Interviewer: The target is [ribosomal protein bS18]-alanine N-acetyltransferase from Pseudomonadota: MVRKFSESESISRDGLTEQIRPMQPGDVPAVLSIERRSYHFPWSETIFRDCMRAGYFCRVLEREGIVRGYGIMSVGAGESHMLNLCVDPGYRREGCARKLLGLLIQQARVAGAESMYLEVRPSNIAAINLYNSIGFNEIHVRPDYYPAESGREDALVLGRDLTFFV

The starting design is an 86-residue minibinder: MVELILDESKSSGNTKVYKTSDGKHEVTVTVKRYDDDDDDDDDDVLGRYYAEVDIDGKERFLPLGPMPKKSAKAQLKRQITNLLSQ

Predicted complex (target, then binder):
Amino acid sequence: MVRKFSESESISRDGLTEQIRPMQPGDVPAVLSIERRSYHFPWSETIFRDCMRAGYFCRVLEREGIVRGYGIMSVGAGESHMLNLCVDPGYRREGCARKLLGLLIQQARVAGAESMYLEVRPSNIAAINLYNSIGFNEIHVRPDYYPAESGREDALVLGRDLTFFV
Amino acid sequence: MVELILDESKSSGNTKVYKTSDGKHEVTVTVKRYDDDDDDDDDDVLGRYYAEVDIDGKERFLPLGPMPKKSAKAQLKRQITNLLSQ
Repeated sequence: MVRKFSESESISRDGLTEQIRPMQPGDVPAVLSIERRSYHFPWSETIFRDCMRAGYFCRVLEREGIVRGYGIMSVGAGESHMLNLCVDPGYRREGCARKLLGLLIQQARVAGAESMYLEVRPSNIAAINLYNSIGFNEIHVRPDYYPAESGREDALVLGRDLTFFV
Repeated sequence: MVELILDESKSSGNTKVYKTSDGKHEVTVTVKRYDDDDDDDDDDVLGRYYAEVDIDGKERFLPLGPMPKKSAKAQLKRQITNLLSQ
């Protein structure tokens, strides 16, 4: 039996409670609040709930009992896909997105994924820098994929091999 | 565990219809690509997919991410099994 790393893990700091844990149905209002403030085209409440029901890896980063970020990942057929990774714009702290992504990479590897893929806007320089810094590389470009204020924006598809460790 | 039995007579193209092995559920799955104008499928071409899954008239939306269509279909079977176990 493969032990799931995420189900009871707590990442605590000196005098502050911080953890990344499975998303619960009760988290969805807080997650939606962050989602709606972060994206022009946010996911619906139904999508978040369906992902949880369908067995996606749905995680929240919680600090002092307050949801500050979340990640949604699918795993199957030897692949993993980071579908949504978001930190509350009002609480952007150095390293929160990296912590969420690092945990999800670990969980994908334990679940048998040999690779991870994601899509990102070329204009999202901060996210691209994060992904590059942890071993993601561009593998494809999808022209005019995302809606934008004045037309459409490409999607960069980034990928990482999960079978090799440093 | 309840298994999915493909109903080939009701299935066509990107829409697959299943009956559960216990005979209690019908599951209709349509795999779609996010780009709205491309209905032409190449199973080896990387795309961003989602699935519309209907279980006994209740629709769900499952994002799948950037993968070949064959990979999307493989992941969906596991996800549908999880939904049915609810």

Where does it sit?

Designer: The binder's fifth strand runs from target Asp50 to His81 and Glu119, nesting its Pro63 among target Trp43, Ile47, Cys51, Tyr56 and Leu83. Its helix lies along target Arg53 to Tyr56 and Ser74 to Glu79. All structures and outcomes here are model predictions, untested by experiment. Each variant is made from and compared with the reference, the best design so far.

Interviewer: What does Q79V do? In the binder's helix, Gln79 rests on target Ala54 and hydrogen-bonds to Tyr56.

Designer: It is predicted to diminish binding, and its placement is uncertain. Valine probably lacks the reach of glutamine, and it suits a helix less well.

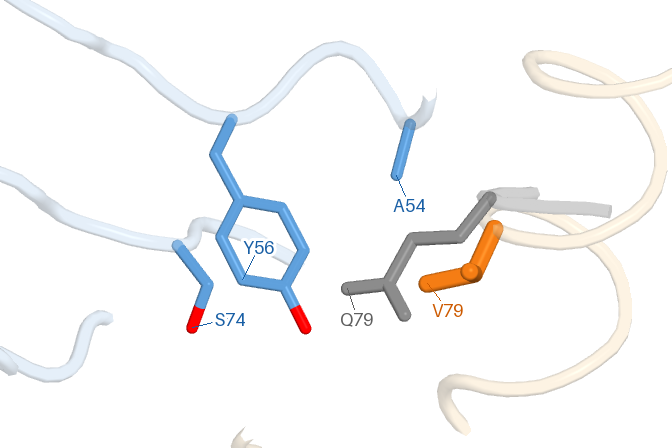
Q79V, with the old side chain gray, the new one orange, and target Ala54, Tyr56 and Ser74 blue. The close-ups each come from a single predicted structure, whose polar contacts are dashed; the text goes by what most predictions agree on, which may be fewer bonds.

Interviewer: And P66Y with M67A, in the fifth strand? Both old residues touch target His81, and Pro66 also meets target Glu119 and Val157.

Designer: The pair is predicted to boost binding and becomes the reference. Tyr66 extends to target His140 and Arg142, and its backbone hydrogen-bonds to His81, while Ala67 only grazes the target. The broad ring and new bond may outweigh hydrogen bonds lost by binder Gln75 and Gln79, though either mutation could contribute.

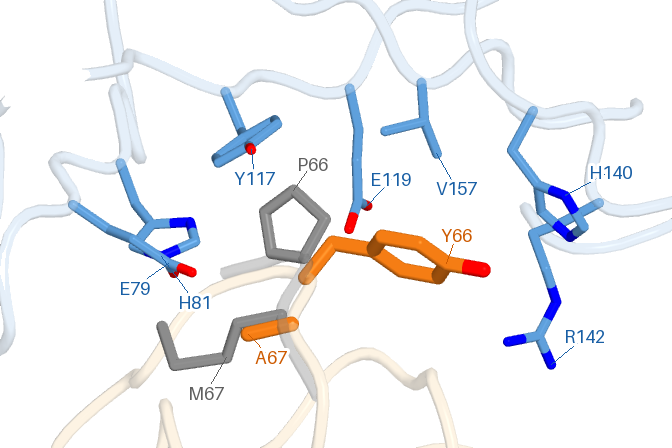
P66Y and M67A beside target His81, Glu119, His140, Arg142 and Val157.

Interviewer: What about F61D with A67F? Phe61 lies against target Ile47 and bonds through its backbone to Asp50; Ala67 brushes target Glu79 and His81.

Designer: Predicted binding is greatly reduced. Phe67 reaches target His81 and Tyr117, but the binder shifts and Asp61 has no lasting contact. A negative charge near target Asp50 may be unfavorable.

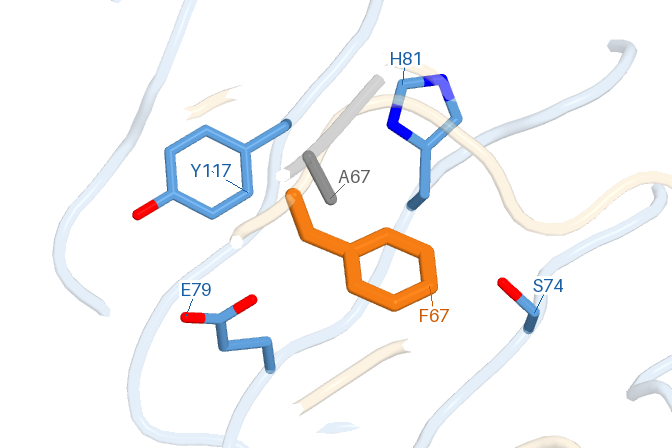
A67F near target His81 and Tyr117.

Interviewer: Suppose F61D comes with L83I instead? Binder Leu83, in the helix, sits against target Arg53 and Ala54.

Designer: That is predicted to impair binding. Ile83 keeps both contacts and adds a backbone hydrogen bond to Arg53, but Asp61 hardly reaches target Ile47. Both F61D variants also separate binder Leu62 from target Tyr56, suggesting that the phenyl ring helps seat the strand.

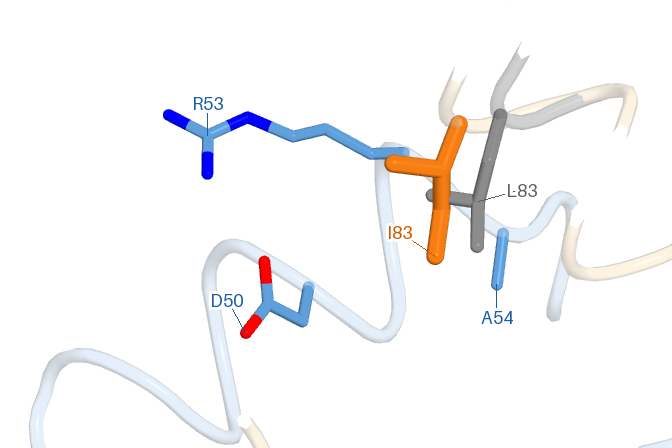
L83I beside target Asp50, Arg53 and Ala54.

Interviewer: How do R60H and L62K fare? Both strand residues touch target Asp50, and Leu62 also meets target Ala54 and Tyr56.

Designer: The variant is far less likely to bind, by the model, and has no reliable pose. I suspect the cost of burying lysine's charge against a methyl group and a ring, but histidine may share the blame.

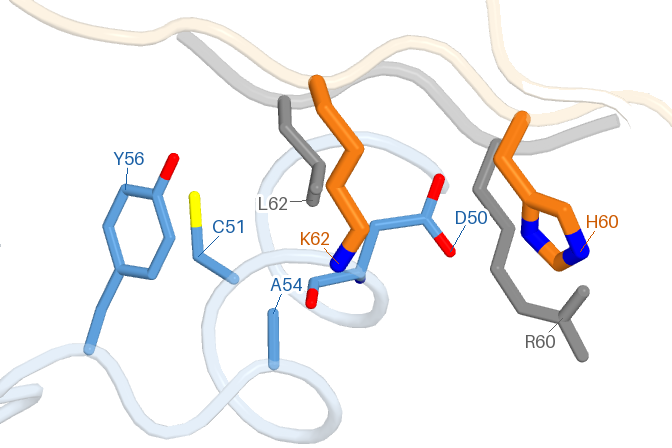
R60H and L62K laid onto the earlier pose, with target Asp50, Ala54 and Tyr56.

Interviewer: What of L83A alone, at the contact with target Arg53 and Ala54?

Designer: It is expected to reduce affinity sharply, and the model cannot place the binder with confidence. Alanine is probably too short to cover the nonpolar parts of those residues.

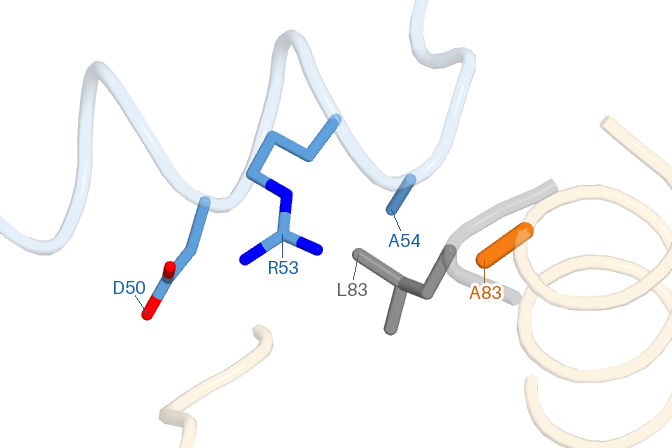
L83A with target Asp50, Arg53 and Ala54.

Interviewer: And R60Y, replacing the arginine against target Asp50?

Designer: Predicted binding is improved, making this the reference. Tyr60 touches the same aspartate, so the contacts leave the gain unexplained. Tyrosine's preference for strands might help.

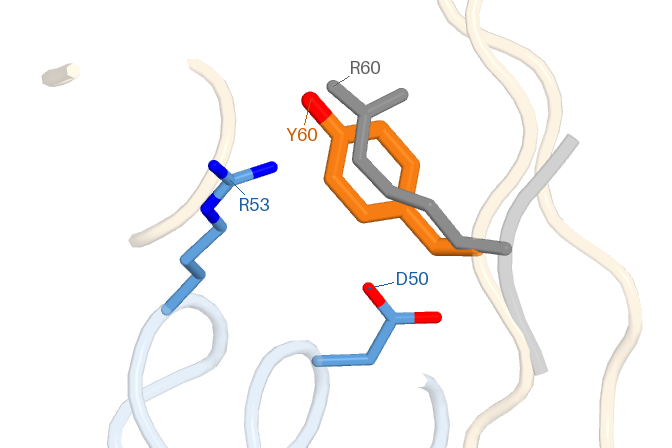
R60Y beside target Asp50 and Arg53.

Interviewer: What happens with K58V? Binder Lys58 lies near another positive charge, target Arg53.

Designer: Predicted binding is essentially unchanged, so lysine stays. Val58 makes no persistent contact, and any repulsion it relieves is presumably weak.

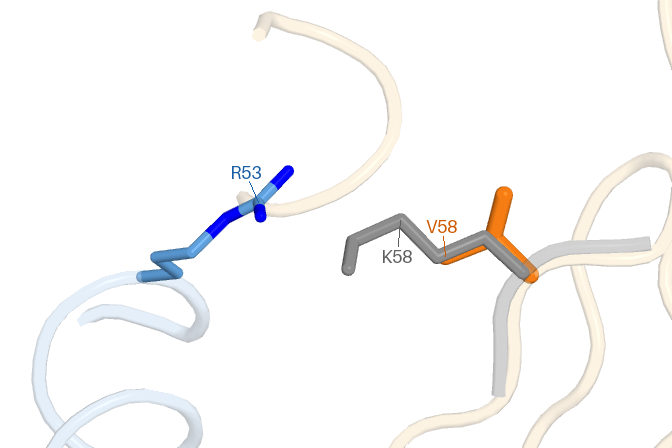
K58V near target Arg53.

Interviewer: And D35G, at a loop residue with no regular partner on the target?

Designer: Predicted binding is again about the same, and Asp35 is kept. Glycine finds no partner either.

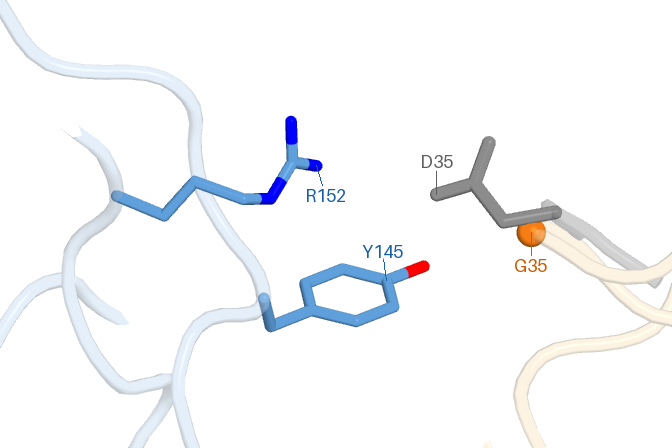
D35G with target Tyr145 and Arg152.

Interviewer: What about Y66N? In the reference, Tyr66 lies on target Glu119, His140 and Val157, and hydrogen-bonds to His140.

Designer: It is predicted to diminish binding. Asn66 hydrogen-bonds to target Glu119 and, through its backbone, His81, but leaves His140 and Val157. The binder shifts, losing contacts that include its Arg48 salt bridge to target Glu119. Small polar contacts apparently cannot replace the ring's coverage.

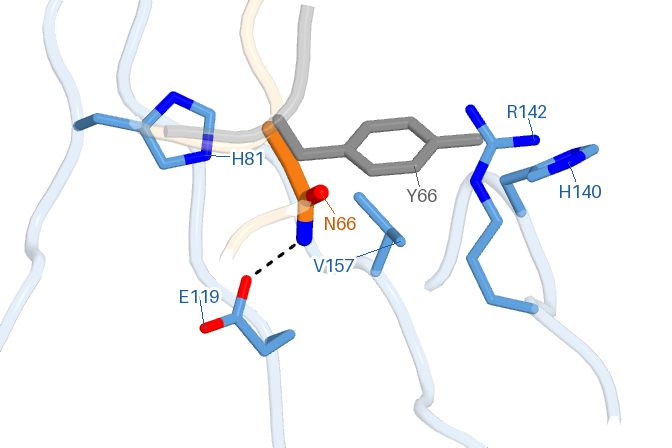
Y66N among target His81, Glu119, His140 and Val157.

Interviewer: How about Y34V with R78F? Loop residue Tyr34 has no stable target contact, while helix residue Arg78 hydrogen-bonds to the backbone of target Val75.

Designer: Predicted binding is roughly unchanged, and neither is kept. Val34 stays free, Phe78 settles on target Gly76 and Ala77, and binder Gln75 gains a bond to that glycine's backbone. These may simply offset the lost arginine bond.

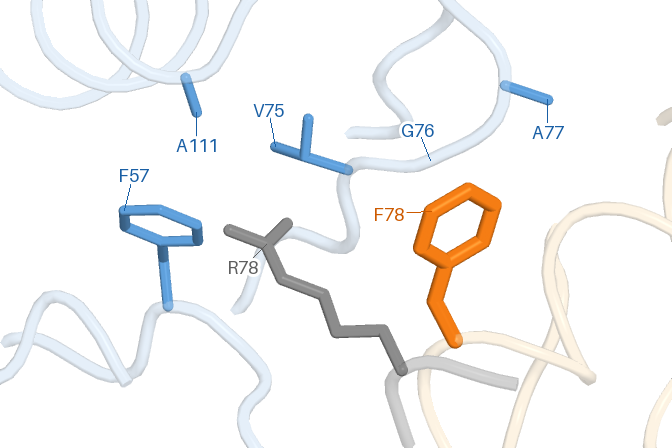
R78F beside target Val75, Gly76 and Ala77.

Interviewer: And S71A with L83F, both in the helix? Ser71 skims target Glu79, and Leu83 covers target Arg53 and Ala54.

Designer: They are predicted to impair binding severely. Both new residues keep those neighbors, but binder Leu62 loses target Tyr56. The bulkier ring might disturb packing nearby, though its effect is not isolated.

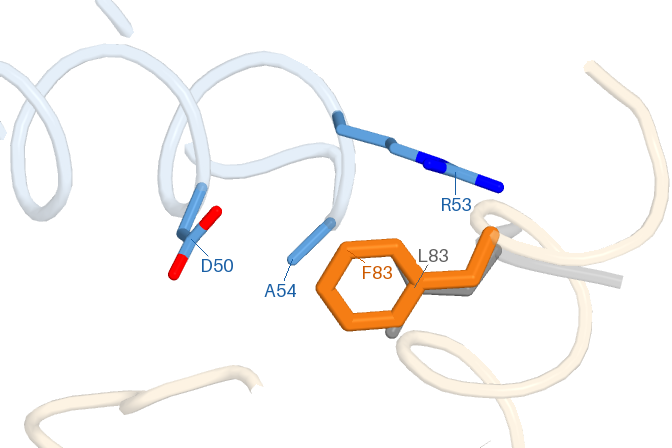
L83F near target Asp50, Arg53 and Ala54.

Interviewer: What do Y34L and A74F do? Tyr34 has no fixed partner, and helix residue Ala74 just reaches target Ala77.

Designer: They are expected to reduce affinity greatly. Leu34 remains unengaged and Phe74 presses on target Ala77, so the contacts do not explain the drop.

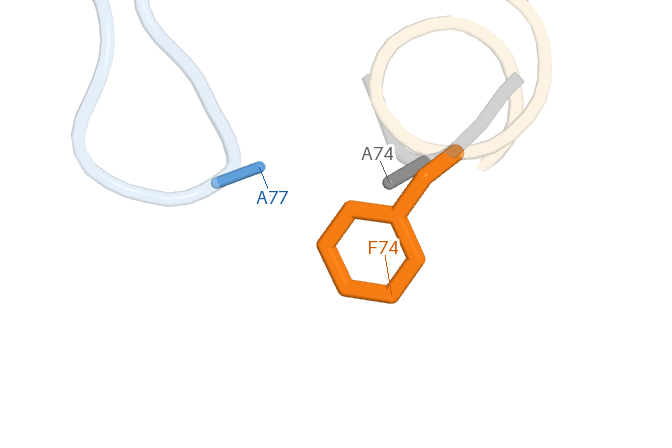
A74F beside target Ala77.

Interviewer: And T20V, in the binder's second strand, away from the interface?

Designer: Predicted binding is reduced. Val20 is also clear of the target, but binder Asn82 stops packing against target Ala54, while binder Tyr34 picks up target Tyr145. The effect is presumably indirect.

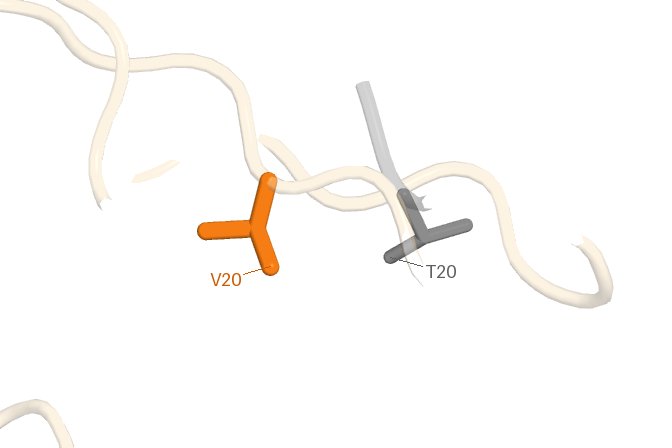
T20V, with the old binder laid onto the new pose and no target residue close enough to draw.

Interviewer: What about V29I with N82I? Val29, in the third strand, has no consistent target contact. Helix residue Asn82 touches target Ala54 and hydrogen-bonds to its backbone.

Designer: This variant is expected to enhance affinity and becomes the reference. Ile82 covers target Ala54 and Gly55, binder Arg78 moves its hydrogen bond to that glycine's backbone, and binder Asp35 meets target Tyr145. A nonpolar side chain may suit the small alanine and glycine, though Ile29, still off the interface, could help through the fold.

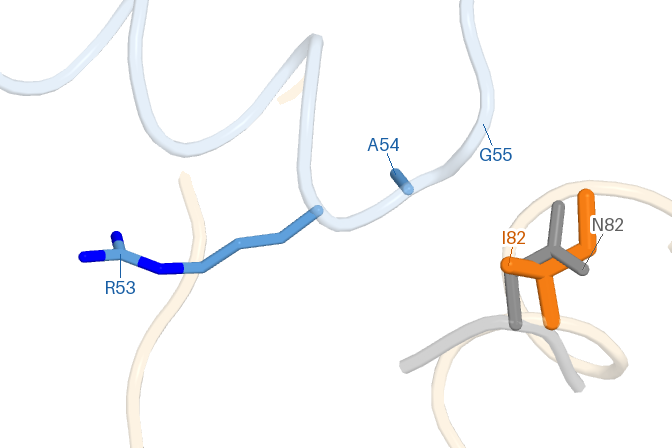
N82I beside target Arg53, Ala54 and Gly55.

Interviewer: And D43E with Q75I? Loop residue Asp43 holds no target contact, while Gln75 rests on target Gly76 and hydrogen-bonds to Ser74 and His81.

Designer: The variant is less likely to bind, by the model. Glu43 gains no partner, and Ile75 retains only target Gly76. Its side chain cannot form hydrogen bonds, which is the likely cost.

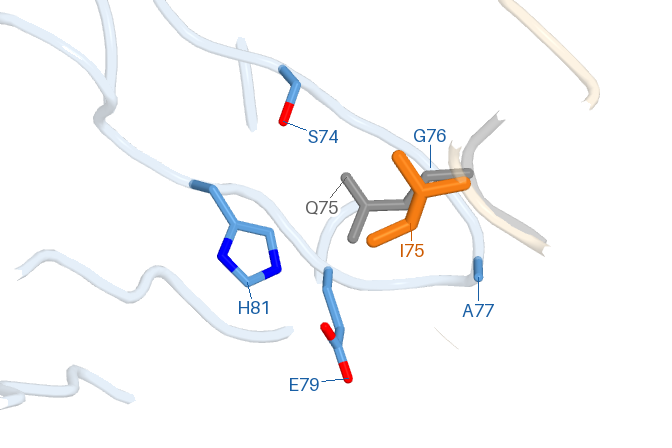
Q75I with target Ser74, Gly76 and His81.

Interviewer: What about Q75Y with L83W, replacing that glutamine and the leucine over target Arg53 and Ala54?

Designer: Predicted binding is sharply reduced, with no trustworthy pose. Either ring may be too large for its site.

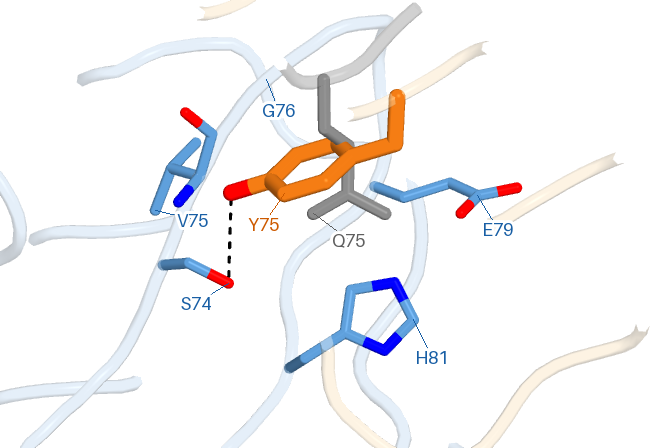
Q75Y near target Ser74, Gly76, Glu79 and His81.

Interviewer: Which design is best overall?

Designer: The one carrying V29I, R60Y, P66Y, M67A and N82I: MVELILDESKSSGNTKVYKTSDGKHEVTITVKRYDDDDDDDDDDVLGRYYAEVDIDGKEYFLPLGYAPKKSAKAQLKRQITILLSQ

Its predicted binding is greatly improved over the start, and its interface is modelled with confidence.

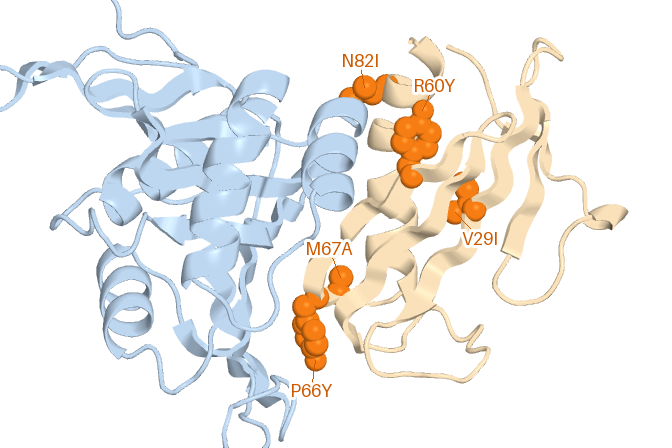
The final complex, with the target pale blue, the binder pale orange and side chains that differ from the start as orange spheres.

Interviewer: So what does this target want from a binder?

Designer: The predictions favor a strand with aromatic and nonpolar side chains: Tyr60 on target Asp50, Phe61 on target Ile47, Leu62 on target Ala54 and Tyr56, and Tyr66 across target Glu119, His140 and Val157. Binder Pro63 occupies the hydrophobic pocket, although no variant probes it.

In the helix, they favor glutamine at 75 for hydrogen bonds to target Ser74 and His81, and glutamine at 79 against target Tyr56. Over target Arg53 to Gly55 they favor medium-sized aliphatic residues: leucine at 83, and isoleucine at 82, seen only together with Ile29.

They argue against shrinking binder positions 66, 79 or 83. With less certainty, since those mutations come in pairs, they also disfavor charges at 61 and 62 and large rings at 74, 75 and 83.